An arginine on one of the target's strands offered a binder both a positive charge to pair with and a long side chain to lean against. It belonged to a Streptomyces killer toxin-like beta/gamma crystallin domain-containing protein from Kitasatospora, the target of a 75-residue minibinder. Every structure and binding outcome here was a computational prediction, and none came from an assay.

Target sequence: MAATVGSALLLTAPASHAATSGGSAGSCQTFSTSNSIGASEVTACPLADGSYQVTGYLDNYLPFGGLDGPYWAQVDIKAGTTRVGLSTSMSQYNVPVTRTTFDRTVSLPSQPTSITVWQPWR

Starting binder: MREKLLKLLKEKGFKEVPDKEYPSIYRYVDSKGNEVKYDSYDNEYYAFEKGDIIVVPDDSTEEEIKFLIKIVKKL

Folding the sequences together gives this model.
């Protein structure tokens, strides 16, 4: 029976995970970087409408800053000379690494080429 | 490249509006209230879309500047 054949159905479902979602072409790109401010890994998958699905994380290595308050890290994705901020992460008291995750769409003028982790103003 | 972008912004209906808070920042606003800013310290144009900051240097390509304008006017 199909359920005992349970077959095939659950096997086909797992097999589809080898491909990205239906809107995502098979040319996803993964970028990673690390420096004294933080670390990030971002996977960008093109969508049919020309935008990108971007998923990943941003780790903030900056200290809390005491009376100056928290310090922020930001990850940007770059396409051509355009950069787009994907996420920020705020340092926390007594937490050596603060991670933020994201899964969202962004518009880019062209195929992304790199990511950058930096400390924005504030 | 700043002159080329200013011409393109004007062609797309943007006009410079004073920004009294930050003298290094120039605001360009169209009739619908869409906005592109220019940071003269960093020589970059920027705008916000759905909470994202999009930054295009003034030495970028015309296509990237047109992309920025296109995104902003969809807001």
């Amino acid at each position: 029976m199909a359920a005992t054949v349970g077959s095939a159905l659950l096997l086909t479902a797992p097999a589809s995970h080898a491909a990205t979602s239906g809107g995502s072409a098979g040319s996803c790109q993964t970028f990673s970087t690390s420096n004294s401010i933080g670390a990030s890994e971002v996977t960008a998958c093109p969508l049919a409408d020309g935008s990108y699905q971007v998923t990943g994380y941003l780790d903030n290595y900056l200290p809390f800053g005491g009376l100056d308050g928290p310090y922020w890290a930001q990850v940007d994705i770059k396409a051509g000379t355009t950069r787009v901020g994907l996420s920020t992460s705020m340092s926390q008291y007594n937490v050596p690494v603060t991670r933020t995750t994201f899964d969202r769409t962004v518009s880019l003028p062209s195929q992304p080429t790199s990511i950058t982790v930096w400390q924005p103003w504030r | 490249m700043r002159e080329k972008l200013l011409k393109l912004l004007k062609e797309k209906g943007f006009k410079e509006v004073p920004d009294k808070e930050y003298p290094s920042i120039y605001r360009y606003v169209d009739s619908k209230g869409n906005e592109v800013k220019y940071d003269s310290y960093d020589n970059e144009y920027y705008a916000f879309e759905k909470g994202d900051i999009i930054v295009v240097p003034d030495d970028s390509t015309e296509e990237e500047i047109k992309f920025l304008i296109k995104i902003v006017k969809k807001l």

The binder's fourth strand ran alongside the target stretch from T81 to G85, which included that arginine, R83. Its second helix lay against the target's G80 to T82 and S107 to P109. A script chose each round's swaps and applied them to the current lead, initially the starting binder.

Round 1 swapped E to V at position 44, V to Y at position 56 and E to K at position 64. On strand 3, E44 had formed a salt bridge with the target's R83, while V56 on strand 4 rested against T82. From helix 2, E64 had contacted G80, T81 and P109 and hydrogen-bonded to T81 and T82, including their backbone. The call for this trio: predicted binding was sharply down. No reliable bound arrangement emerged. Losing both acidic partners probably hurt, though the bulky tyrosine could also have contributed.

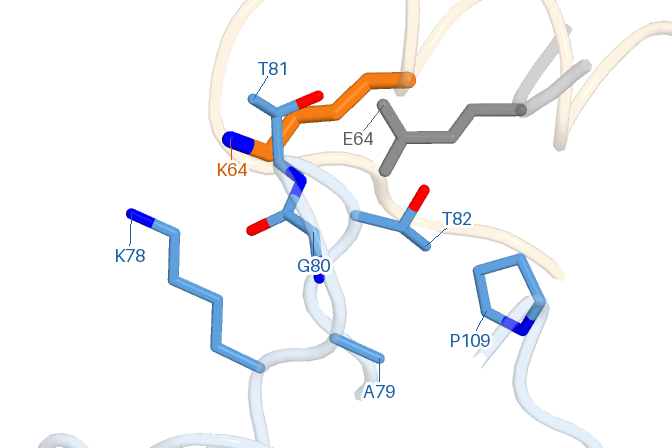
E to K at position 64, overlaid on the earlier pose near target residues K78 to T82 and P109, with the old side chain gray, the new one orange and the target's residues blue. Throughout, dashed lines are the polar contacts of just the one model drawn; the text goes by what most predictions agree on, which may be fewer bonds.

Round 2 swapped E to Q at position 49, K to R at position 50 and V to I at position 56. E49 on strand 3 had no steady contact, K50 in the next loop grazed the target's R104, and V56 leaned on T82. Should the binder carry these, its affinity was predicted to fall steeply. Its placement became uncertain, and nothing showed which of these chemically modest changes was responsible.

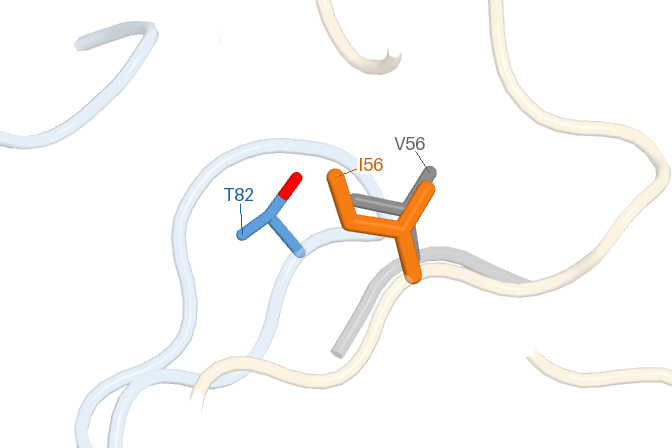
V to I at position 56, beside the target's T82.

Round 3 swapped P to A at position 57, E to F at position 64 and I to N at position 71. P57 on strand 4 had rested on the target's T81, E64 had hydrogen-bonded to T81 and T82, and I71 on helix 2 had met S107. With these swapped in, the design ended up a much weaker binder in the model, with no dependable docking. Phenylalanine could not reproduce the glutamate's hydrogen bonds, a plausible cause among several.

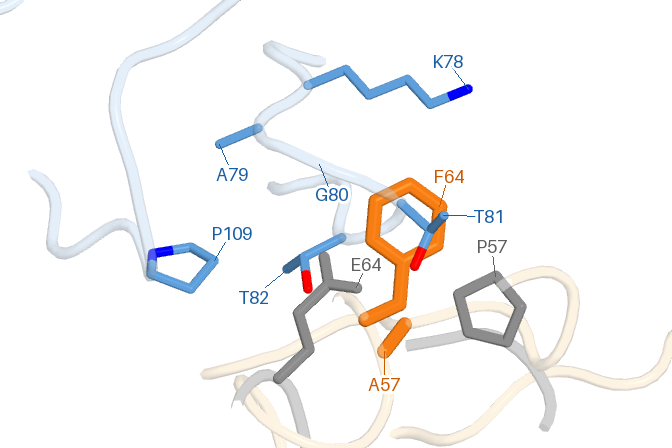
E to F at position 64 and P to A at position 57, overlaid on the earlier pose near the target's K78 to T82 and P109.

Round 4 made a single swap, E to D at position 64, the residue that hydrogen-bonded to the target's T81 and T82. Bottom line: far poorer predicted binding, and no trustworthy pose. Aspartate kept the negative charge but was one methylene shorter. The likely lesson was that the carboxylate had to reach its partners in the target loop, and charge alone was not enough.

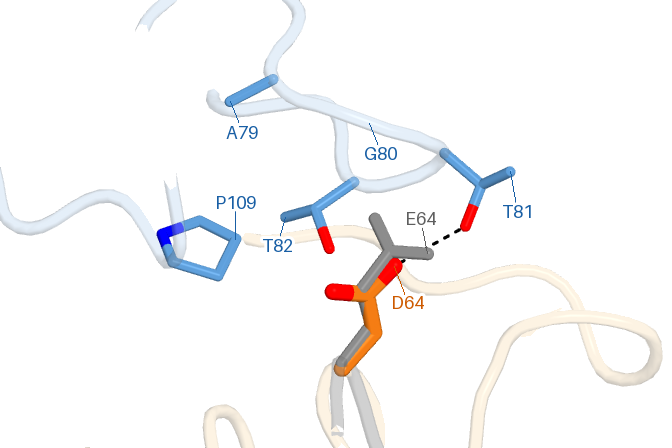
E to D at position 64, with the target's A79 to T82 and P109.

Round 5 swapped S to A at position 60, E to G at position 64 and I to W at position 71. S60, in a loop, had just brushed the target's T81, E64 had gripped T81 and T82, and I71 had contacted S107. The computed call was that binding dropped heavily. The binder found no convincing position. Glycine removed the side chain that round 4 suggested was needed, so the other swaps could not be judged.

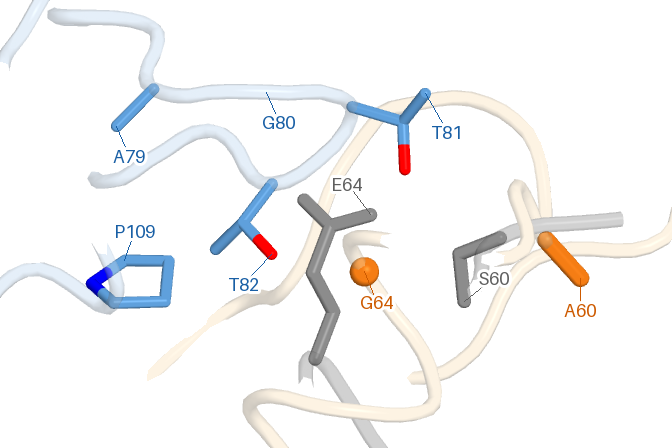
E to G at position 64 and S to A at position 60, overlaid on the earlier pose near the target's A79 to T82 and P109.

Round 6 swapped E to R at position 21 in a loop, D to N at position 30 on strand 1 and K to R at position 70 on helix 2. None of the old residues touched the target consistently. With the binder carrying these, its affinity was expected to rise, and this design became the current lead. The new residues made no steady contact either, so the interface did not explain the gain, and no single swap could take the credit.

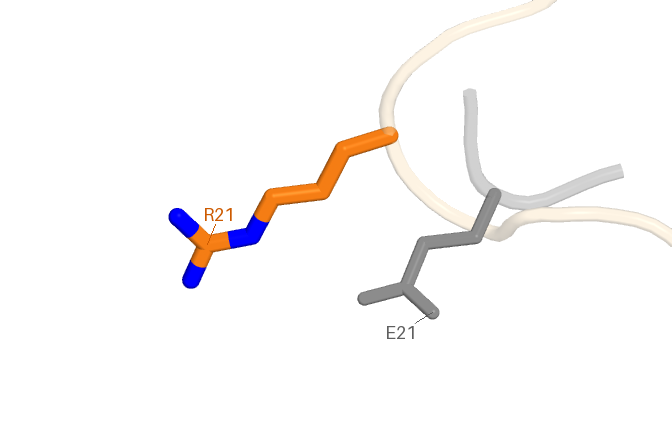
E to R at position 21, with no target residue near enough to draw.

Round 7 swapped I to K at position 53, P to E at position 57 and I to T at position 71. I53 on strand 4 had shared a backbone hydrogen bond with the target's G85, P57 had lain against T81, and I71 now only skimmed S107. Swapping these in left a far weaker predicted binder, whose bound position was unresolved. Any of the changes, or their combination, could have been the cause.

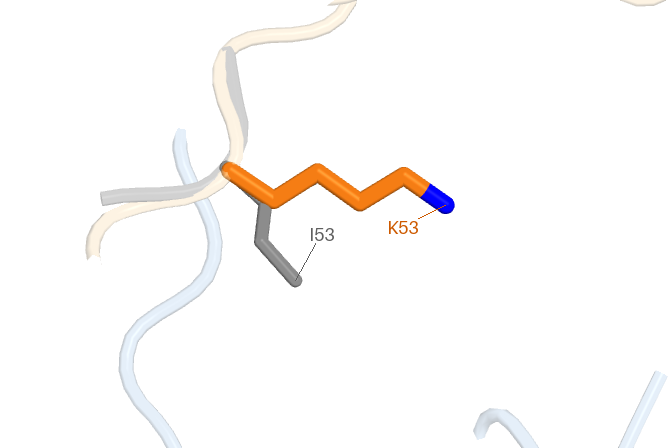
I to K at position 53, with no target residue in drawing range.

Round 8 swapped only P to V at position 57, where the proline had nestled against the target's T81. The bottom line was much poorer modelled binding, without a credible complex. Valine was similar in size and also nonpolar, but lacked the ring that restricts proline's backbone. That shape or rigidity probably mattered here, consistent with the alanine and glutamate variants of rounds 3 and 7.

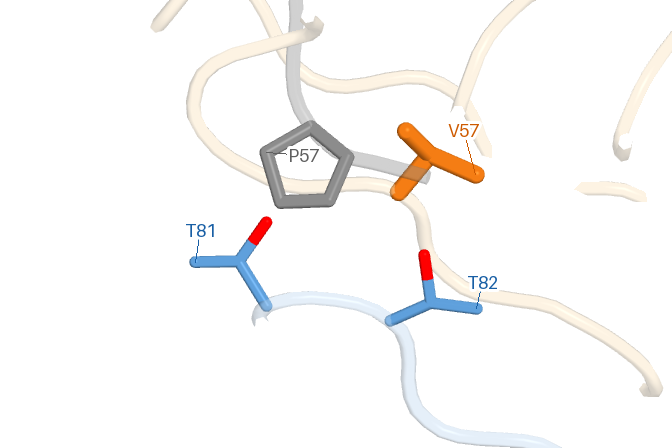
P to V at position 57, next to the target's T81 and T82.

Round 9 swapped E to R at position 49, which in the current lead lightly touched the target's S107. Here the call was that predicted binding went down. Arginine made the same faint contact, so contacts did not account for the loss. One possibility was that a positive charge was less welcome than a negative one on a face of the target that included R104.

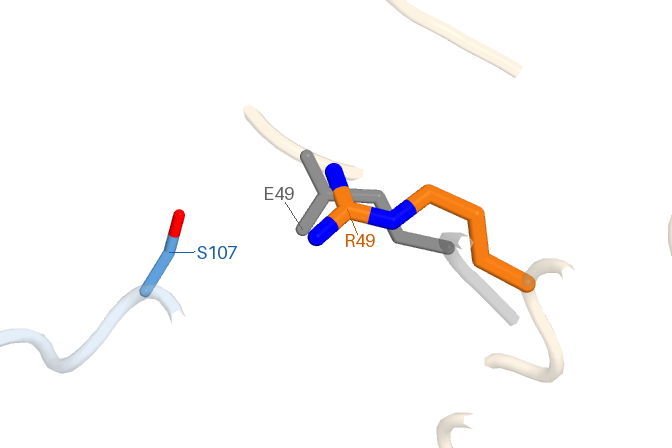
E to R at position 49, near the target's S107.

Round 10 swapped P to I at position 57, E to D at position 64 and F to I at position 67. P57 and E64 had both engaged the target's T81, and F67 on helix 2 had covered S107, L108 and P109. Given these swaps, the binder's computed affinity fell a long way, and no pose could be trusted. Aspartate at 64 had been enough for that in round 4, so the value of the aromatic ring at 67 stayed unknown.

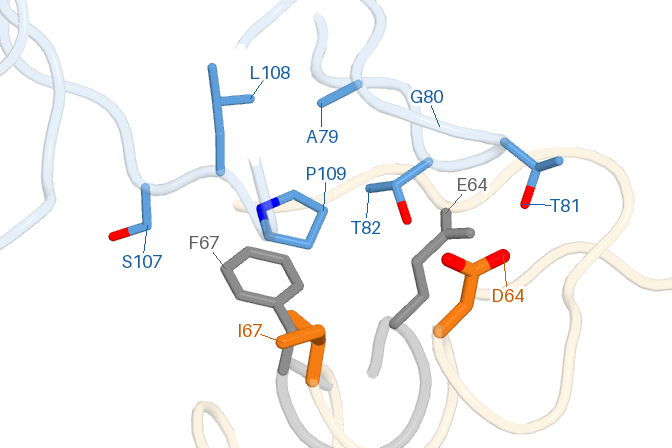
E to D at position 64 and F to I at position 67, overlaid on the earlier pose near the target's A79 to T82 and S107 to P109.

Round 11 swapped E to D at position 44, V to T at position 55 and K to S at position 74. E44 had paired with the charge of the target's R83, while V55 on strand 4 pressed against that arginine and hydrogen-bonded to its backbone. The binder's K74, on helix 2, had grazed S107. With these in place, the design came out a much weaker binder in the prediction. Yet D44 and T55 kept the same interactions with R83, and only the light touch at 74 vanished. The contacts did not explain so large a drop, though a shorter acid or a more polar neighbour may have suited R83 less well.

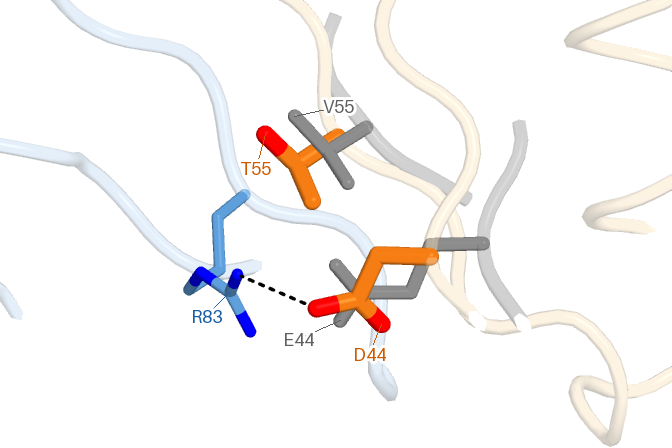
V to T at position 55 and E to D at position 44, around the target's R83.

Round 12 swapped E to Y at position 44, V to I at position 56 and E to D at position 64. The old residues had supplied the salt bridge to the target's R83, a contact with T82, and hydrogen bonds to T81 and T82, respectively. Bottom line on the set: far poorer computed binding. The docking was again unreliable. The shortened acid at 64 could have accounted for this alone, masking any effect of the others.

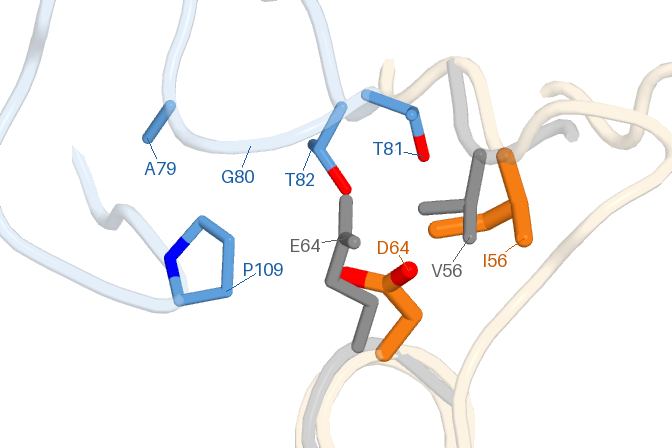
E to D at position 64 and V to I at position 56, overlaid on the earlier pose near the target's A79 to T82 and P109.

Round 13 swapped just I to K at position 53, whose backbone had hydrogen-bonded to the target's G85. The call: predicted binding was sharply up, and the variant became the current lead. K53 kept the backbone bond, and the gains appeared nearby. The binder's E49 now hydrogen-bonded to the target's S107, K50 did so to T105, and D52 settled against L86. Lysine may have let this part of the binder seat more closely, since it gained no contact itself. The same swap had appeared in round 7, where its companions evidently hid the benefit.

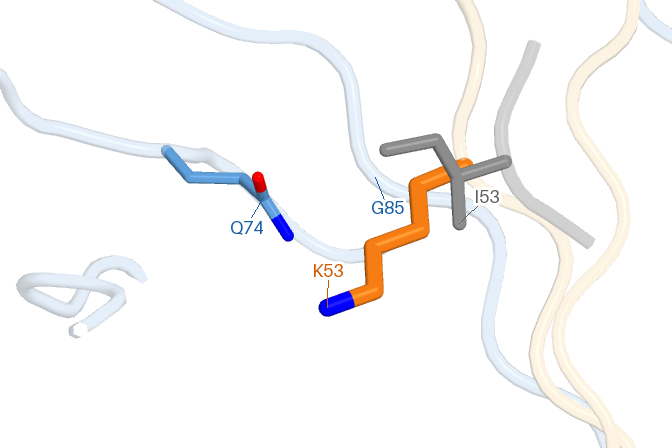
I to K at position 53, with the target's Q74 and G85.

Round 14 swapped E to T at position 49, D to W at position 52 and K to S at position 53. E49 had hydrogen-bonded to the target's S107, D52 on strand 4 had touched L86 and formed a salt bridge with R104, and K53 had paired with the backbone of G85. Should the binder carry all three, its affinity was expected to fall greatly. S53 kept the backbone bond, but T49 lost steady contact, W52 lay against S107 instead, and K50 let go of T105. The binder's G51 gained a backbone hydrogen bond to R104, and F67 reached T82. These additions apparently could not replace the lost polar network.

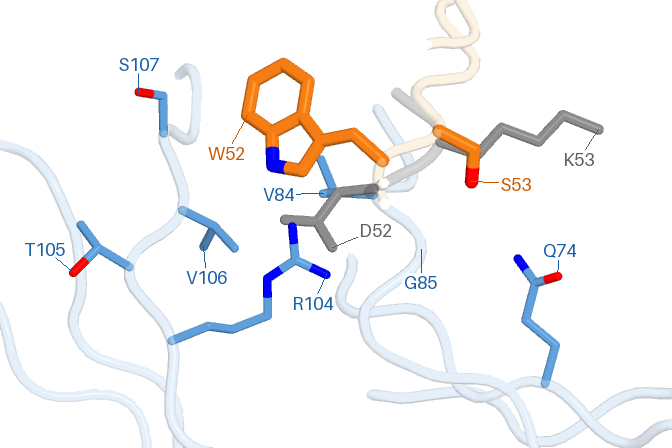
D to W at position 52 and K to S at position 53, among the target's Q74, V84, G85 and R104 to S107.

Round 15 swapped K to N at position 50, the loop residue that hydrogen-bonded to the target's T105. Swapping in asparagine gave a weaker predicted binder. N50 lost that bond and merely brushed R104. It could donate hydrogen bonds too, but probably lacked the reach or geometry of lysine.

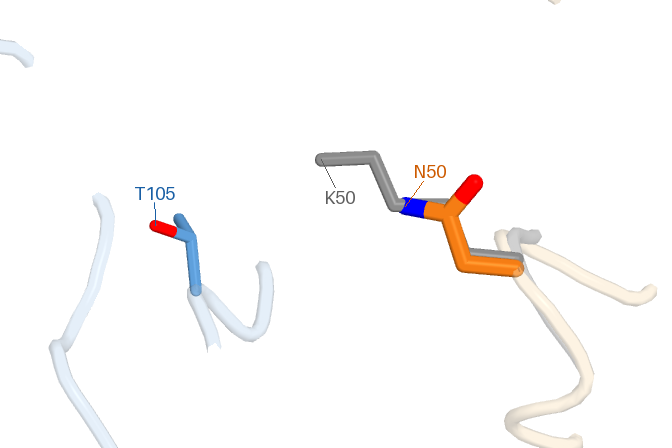
K to N at position 50, beside the target's T105.

Round 16 swapped D to E at position 42, a loop residue with no lasting target contact. Bottom line: predicted binding was essentially unaffected, and the swap was not kept. E42 made no steady contact either, which probably explained why side-chain length mattered so little here compared with position 64.

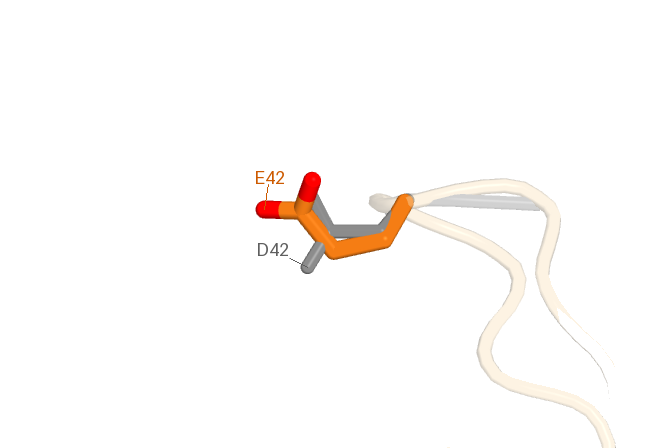
D to E at position 42, with no target residue close enough to show.

The best design was the one from round 13, carrying E to R at position 21, D to N at position 30, I to K at position 53 and K to R at position 70. It was predicted to bind far better than the starting binder, with a confidently modelled interface.

Final binder: MREKLLKLLKEKGFKEVPDKRYPSIYRYVNSKGNEVKYDSYDNEYYAFEKGDKIVVPDDSTEEEIKFLIRIVKKL

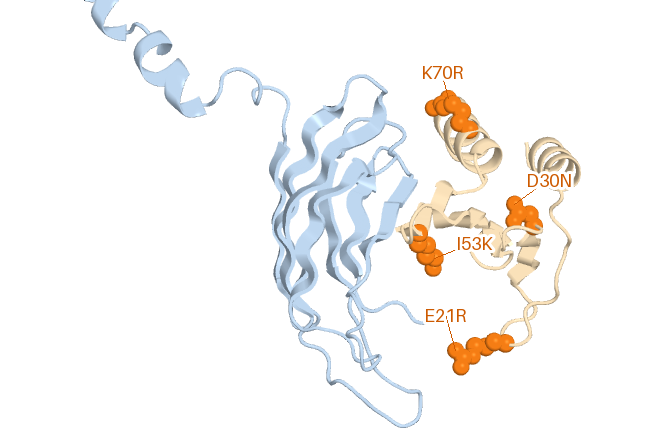
The whole final complex, with the target pale blue, the binder pale orange and the side chains that differ from the start as orange spheres.

For this target, the predictions favored a binder strand that paired its backbone with G85 and R83 through positions 53 and 55. The clearest side-chain preferences, each tested alone, were glutamate at 64 for the target's T81 and T82, proline at 57 against T81, lysine at 53, lysine at 50 to reach T105, and glutamate over arginine at 49 near S107.

The modelled interface also used the binder's acidic E44 and D52 opposite the target's R83 and R104. The binder's nonpolar I54, V55 and V56 lay along V84, R83 and T82, while its aromatic F67 covered S107 to P109 and Y22 met R122. None of these was changed alone, so their individual importance remained uncertain. The predictions argued against shortening the side chains at 64 or 50, replacing the proline, reversing the charge at 49, or assuming that a chemically similar residue would be harmless at the interface.